The target is ZapA from Rhodobacterales, a bacterial cell division protein. The site is mostly helical, a patch of leucines and methionines bordered by charged and polar side chains.

Target sequence: MPQVDITIGGRTFEVACETGEEPYLHAAAATLDAEAAHLSAQIGRMTEARMLLMAGLMLADRTAGLEDQLRRAAQDIASLQAALNAADQRVPQRVEVPVMPAGLQDTLADIAQRAEGLADQLEGRS

Starting minibinder, 75 residues: SKDRHRYLRIVALFQLMMEAGFTRESILEVMDQRIAPMSPELKEELRRAIDESDWGDAPVMQEAKELAREWLARQ

This is the structural model for those sequences.
């Protein structure tokens, strides 16, 4: 079983892995090392275990954030696709057609003006 | 948004960095750089987690708690 050396936070670890999996192990280690690099000002003063724990927690948070972004992007794509499909197949003259579809530029101008006024009235968001 | 434990990881990071001797400025810089943007719902959950977590009685942990509050207020 091949042994590979990985470096995280300036510290080297020898890890056994299956033949042919070495590139994936190196890629995973590089990801963790990128998080550890943000600890660099203090890294020499902390234990190896604490450095790895902090880097791991930061990576977990970044992963959760990326998963949220991916989920939202997938939802946006689905919504845009559904809207596109509805537009292609919609025949109704005006039933649910926004009564004003062709006036979008006018509506945007009006919304901008109303948003300016609303901003004046808002006490805060949250 | 549905990561029910994200705020616990953030609290743990403040505790660990303060115990490791990071300066307040270094901790704020690390958290600003590495913690992904938070929804308003997560910010509120984090606020409660900071207030309700067991930070212990040590002065360094009370300092970590204060710093976490300061950081969250800036988000």

All structures, and every gain, loss or neutral effect described here, are computed rather than measured.

## Design 1: R9Y and L42Q

The starting binder is the first running best. Its R9, in helix 1, lies against target L57 and A60, while L42, in helix 3, has no lasting target contact. The pair is predicted to be tolerated, without gain, and is not kept. Y9 covers the same residues and Q42 hydrogen-bonds to target D68, so the packing at position 9 seems not to require arginine.

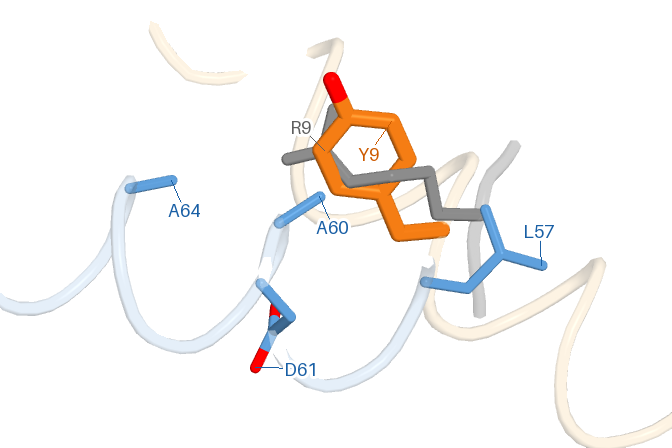
R9Y beside target L57, A60 and D61, with the old side chain gray, the new one orange and target residues blue. Throughout, dashed lines are the polar contacts of just the one model drawn; only those that persist from model to model count as bonds in the text.

## Design 2: R6F

Binder R6, in helix 1, rests against target D61 and forms a salt bridge with it. Phenylalanine is predicted to be damaging. The variant has no reliable pose, plausibly because an aromatic ring cannot replace the charge pair.

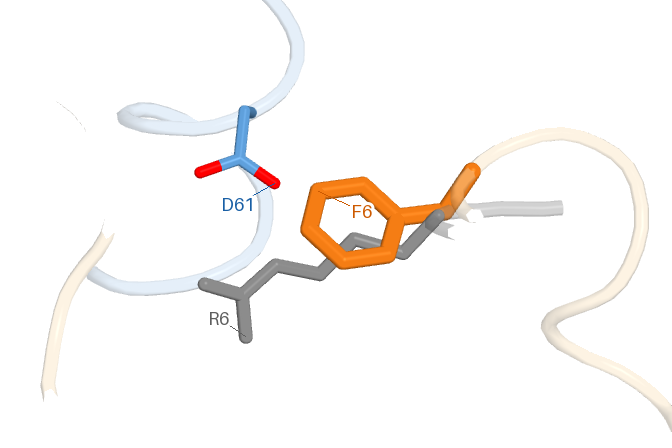
R6F near target D61, overlaid on the earlier design's pose.

## Design 3: M17Y and F22L

Binder M17, in helix 1, touches target M54, and F22, in the following loop, nestles against target L39, Q42 and M46. Together the substitutions are predicted to be damaging. The binder's placement becomes uncertain. Tyrosine may crowd the interface or leucine may underfill it, but the effects cannot be separated.

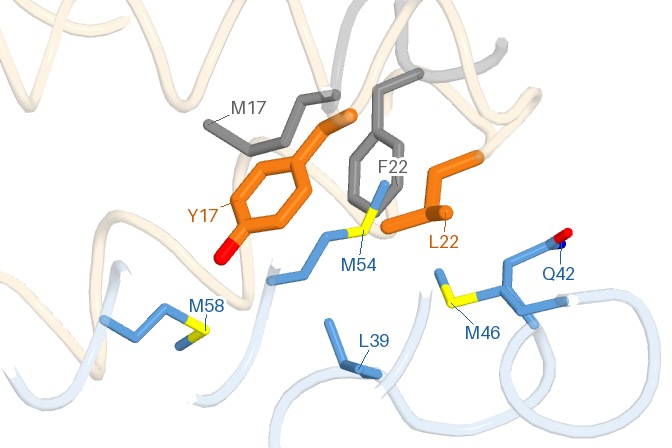
F22L and M17Y with target L39, Q42, M46, M54 and M58.

## Design 4: F22Y and A36G

This design alters the same ring, against target L39, Q42 and M46, along with binder loop residue A36, whose backbone hydrogen-bonds to target D61. The predicted effect is damaging, and no dependable pose emerges. A hydroxyl may suit this largely nonpolar spot poorly, or glycine may loosen the loop.

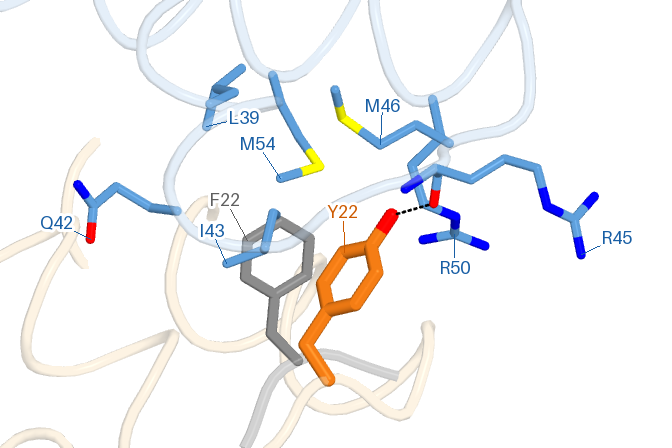
F22Y among target residues including L39, Q42 and M46.

## Design 5: R34Q

From helix 2, binder R34 forms a salt bridge with target E35, hydrogen-bonds to H38 and lies along H38 and M58, close to the like-charged R62. Glutamine is predicted to be damaging. Its contacts cannot be assigned, but losing arginine's charge and reach probably outweighs any relief from repulsion.

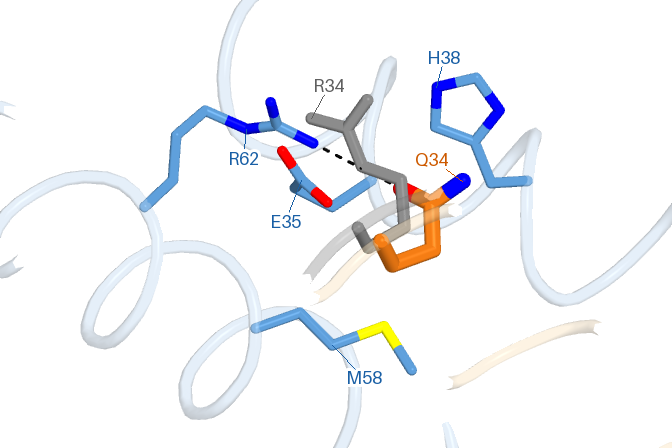
R34Q with target E35, H38, M58 and R62.

## Design 6: R6I and R34A

Both binder arginines are replaced, R6 opposite target D61 and R34 opposite target E35, H38 and M58. This is computed to be damaging and leaves the binding mode unresolved. Neither new side chain can form a salt bridge, a likely cause given the single substitutions at these positions.

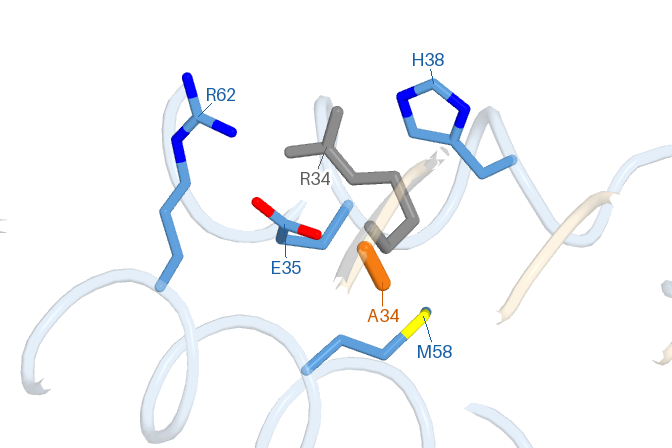
R34A overlaid on the earlier design's pose, near target E35, H38, M58 and R62.

## Design 7: A58D

Binder A58 sits in a loop without persistent target contact. Aspartate is predicted to be tolerated, and the running best stands. It also stays clear of the target, which probably explains the neutral result.

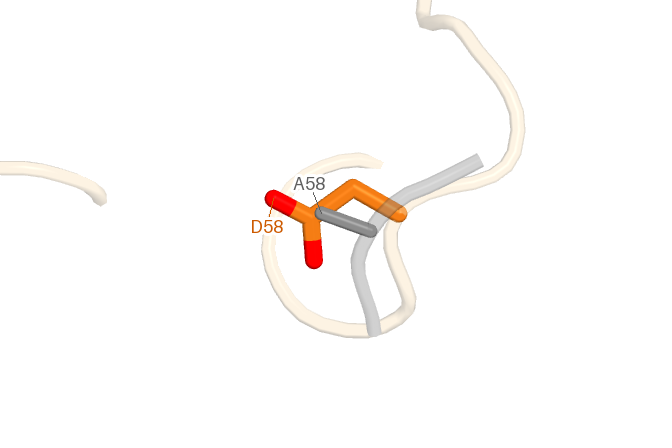
A58D, with no target residue near enough to draw.

## Design 8: R6Q and R34K

Polar residues replace binder R6 and R34, the partners of target D61 and E35. The combination is predicted to be damaging, with no trustworthy pose. Keeping a positive charge at position 34 does not rescue it, although lysine cannot be judged apart from the charge lost at position 6.

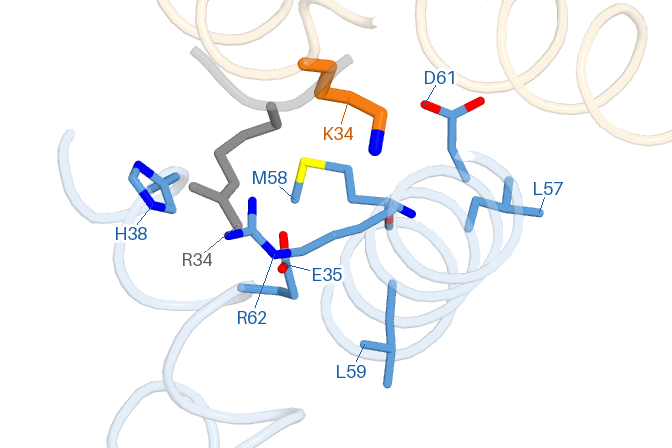
R34K overlaid on the earlier design's pose, with target residues including E35, H38, M58 and R62.

## Design 9: A20D and V30I

Binder A20, in helix 1, only grazes target R50 and M54, and V30, in helix 2, brushes target H38, L39 and M58. The pair is predicted to be advantageous and becomes the running best. D20 forms a salt bridge with R50 and touches M54, while I30 settles against H38.

Elsewhere, binder R9 pairs with target D61 and the binder's G21 backbone hydrogen-bonds to target Q42, though binder D3 nears the like-charged target D68. The added pairing with R50 is a plausible contributor, but neither substitution is tested alone.

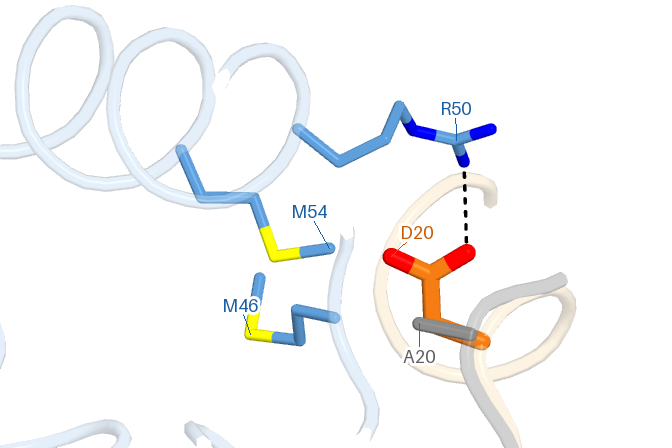
A20D with target M46, R50 and M54.

## Design 10: D20K and A36G

In the running best, D20 engages target R50 and M54, and A36 only skims target D61. These substitutions are predicted to be severely damaging. No clear pose results. Lysine would face R50 with a like charge, and glycine may add unhelpful flexibility.

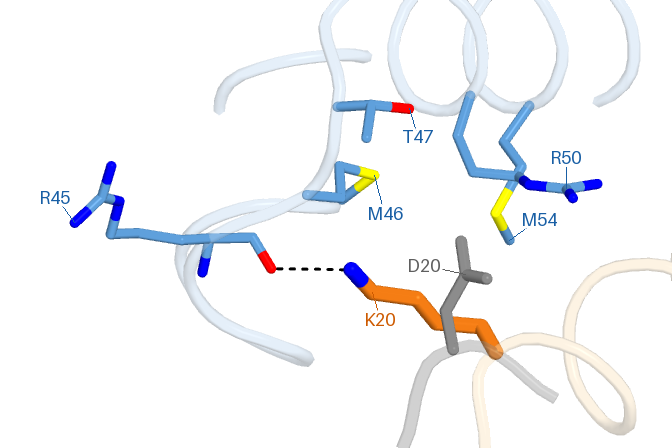
D20K near target residues including R45, R50 and M54.

## Design 11: E19D

Binder E19, in helix 1, forms a salt bridge with target R50. Shortening it is predicted to be tolerated, with no gain to carry forward. D19 keeps the bridge, suggesting that either acid can reach.

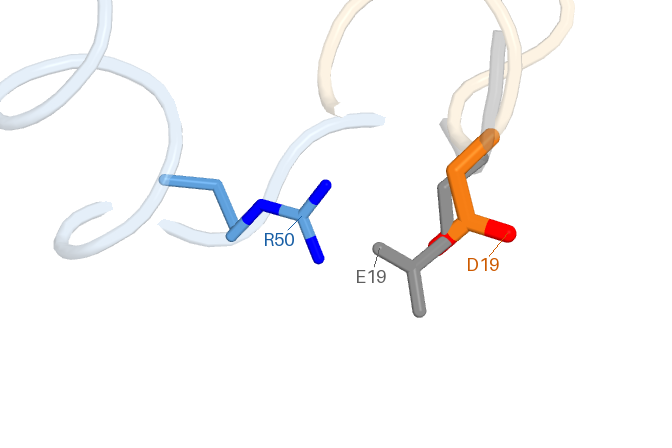
E19D beside target R50.

## Design 12: L13P and D20N

Binder L13 presses from helix 1 onto target M54, L57 and M58, while D20 meets target R50 and M54. The computed effect is strongly damaging, and the binder cannot be placed reliably. Proline probably distorts the helix and asparagine gives up the charge facing R50, though their shares are unknown.

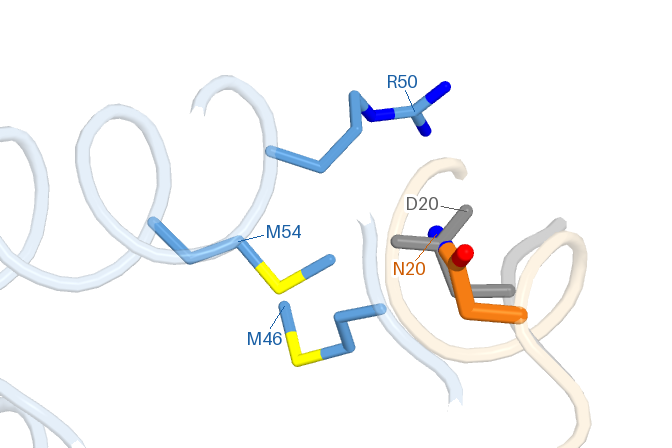
D20N overlaid on the earlier design's pose, near target M46, R50 and M54.

## Design 13: L16E

Binder L16, in helix 1, lies against target R50, L53 and M54. Glutamate here is predicted to be damaging. E16 forms a salt bridge with R50 and still touches L53 and M54, and binder D20 packs closer to R50, but binder R9 loses its bridge to target D61. Burying a charge among nonpolar side chains probably costs more than the new pairing returns.

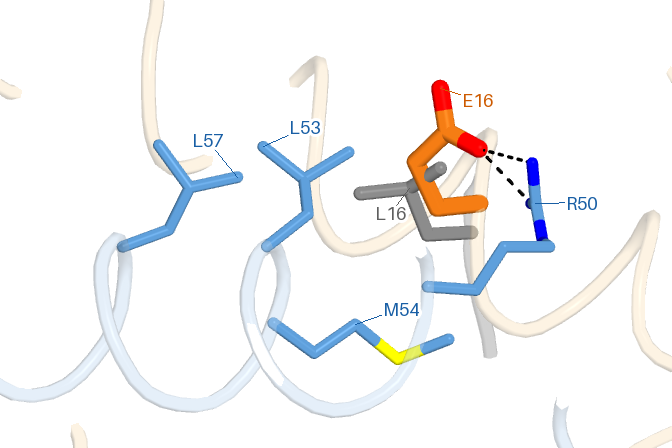
L16E with target R50, L53, M54 and L57.

## Design 14: K65R

Binder K65, in helix 4, makes no stable contact with the target. The substitution is predicted to be neutral and is not retained. Arginine keeps the charge and likewise stays off the interface, so little seems to change.

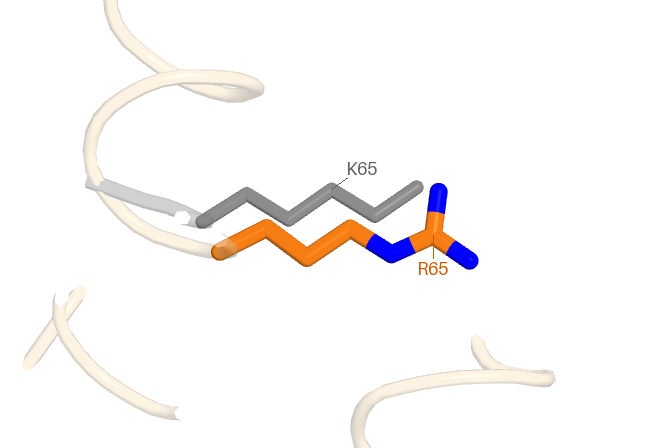
K65R, with no target residue in drawing range.

## Design 15: I30R

Binder I30 leans on target H38. The prediction for arginine is damaging. R30 reaches both H38 and M58, but binder L13 loses target M54, G21 loses its hydrogen bond to target Q42, and F22 loses target M46. The longer side chain may push the neighboring interface out of place.

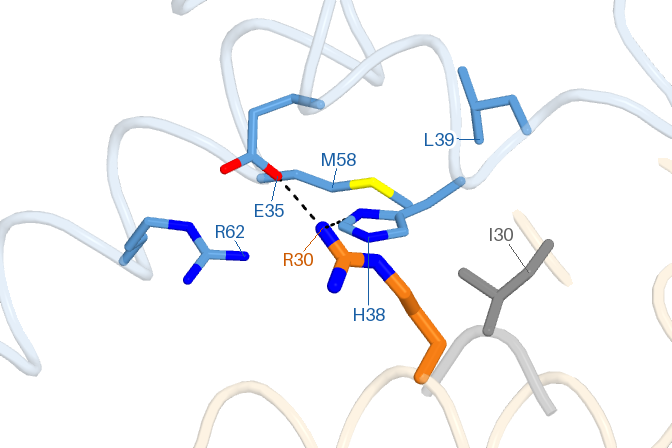
I30R with target E35, H38, L39, M58 and R62.

## Design 16: Y7A

Binder Y7 belongs to helix 1 but has no consistent target contact. Alanine is predicted to be advantageous and joins the running best. A7 makes no lasting contact either, while binder R9 loses its bridge to target D61 and binder M17 parts from target M54. The contacts do not explain the gain.

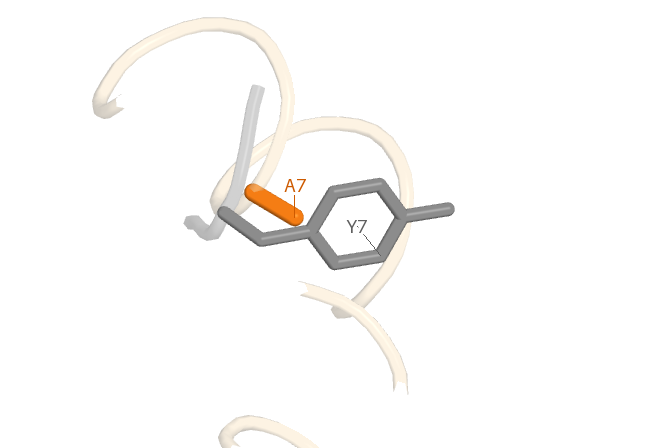
Y7A, with no target residue close enough to show.

## Design 17: R9N and D20E

Binder R9 lies on target L57 and A60, and D20 pairs with target R50 while touching M54. Predicted to be advantageous, both substitutions are carried forward. N9 touches only L57. E20 keeps the salt bridge and now lies along target M46 and R50, while binder L16 gains contact with R50 and binder F22 loses M54. Glutamate's extra reach may improve the fit, but the credit cannot be divided.

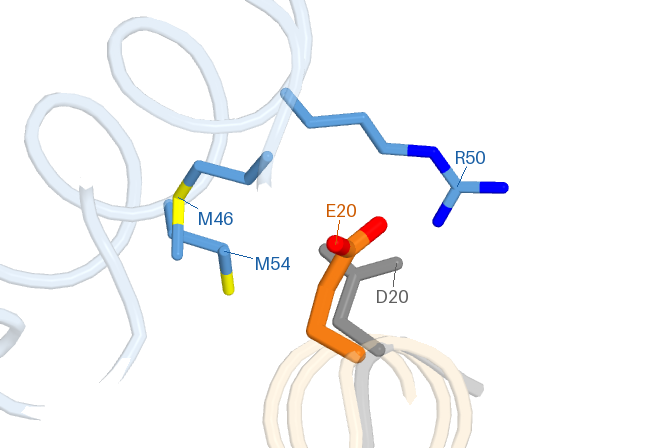
D20E with target M46, R50 and M54.

## The best design

Design 17 ranks highest overall and is predicted to be far better than the start. It carries Y7A, R9N, A20E and V30I.

Final sequence: SKDRHRALNIVALFQLMMEEGFTRESILEIMDQRIAPMSPELKEELRRAIDESDWGDAPVMQEAKELAREWLARQ

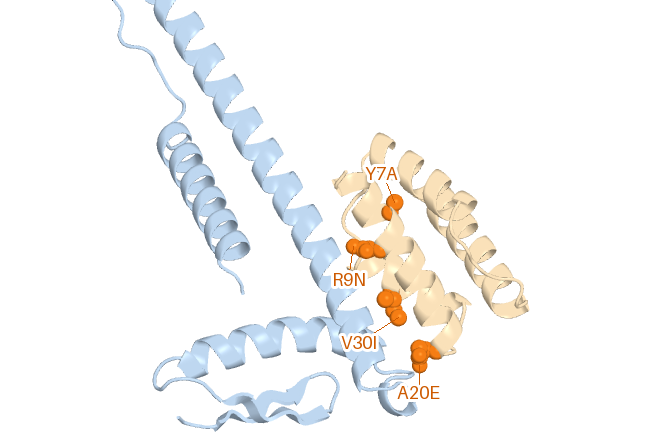
The final complex, with the target pale blue, the binder pale orange and side chains that differ from the start as orange spheres.

## What ZapA wants from a binder

The predictions favor a nonpolar center flanked by complementary charges. Binder L13 and L16 cover target L53, M54, L57 and M58, and binder F22 fits against target L39, Q42 and M46. Acids at binder positions 19 and 20 suit target R50. Arginine is favored at position 34, facing target E35 and H38, and at position 6, which bridges target D61 and D68 in the final model. Binder K2 pairs with target E67, and hydrogen bonds link binder Q33 and the G21 and A36 backbones to target H38, Q42 and D61, respectively.

Isoleucine is preferred to arginine at binder position 30, while position 9 accepts varied side chains. Alanine outranks tyrosine at position 7 for reasons that remain unclear.

The predictions argue against replacing binder R6 or R34, or putting an acid at position 16 even when it adds a salt bridge. Evidence from paired substitutions, which is less direct, also warns against proline at 13, tyrosine at 17, lysine or asparagine at 20, glycine at 36 and changes to F22.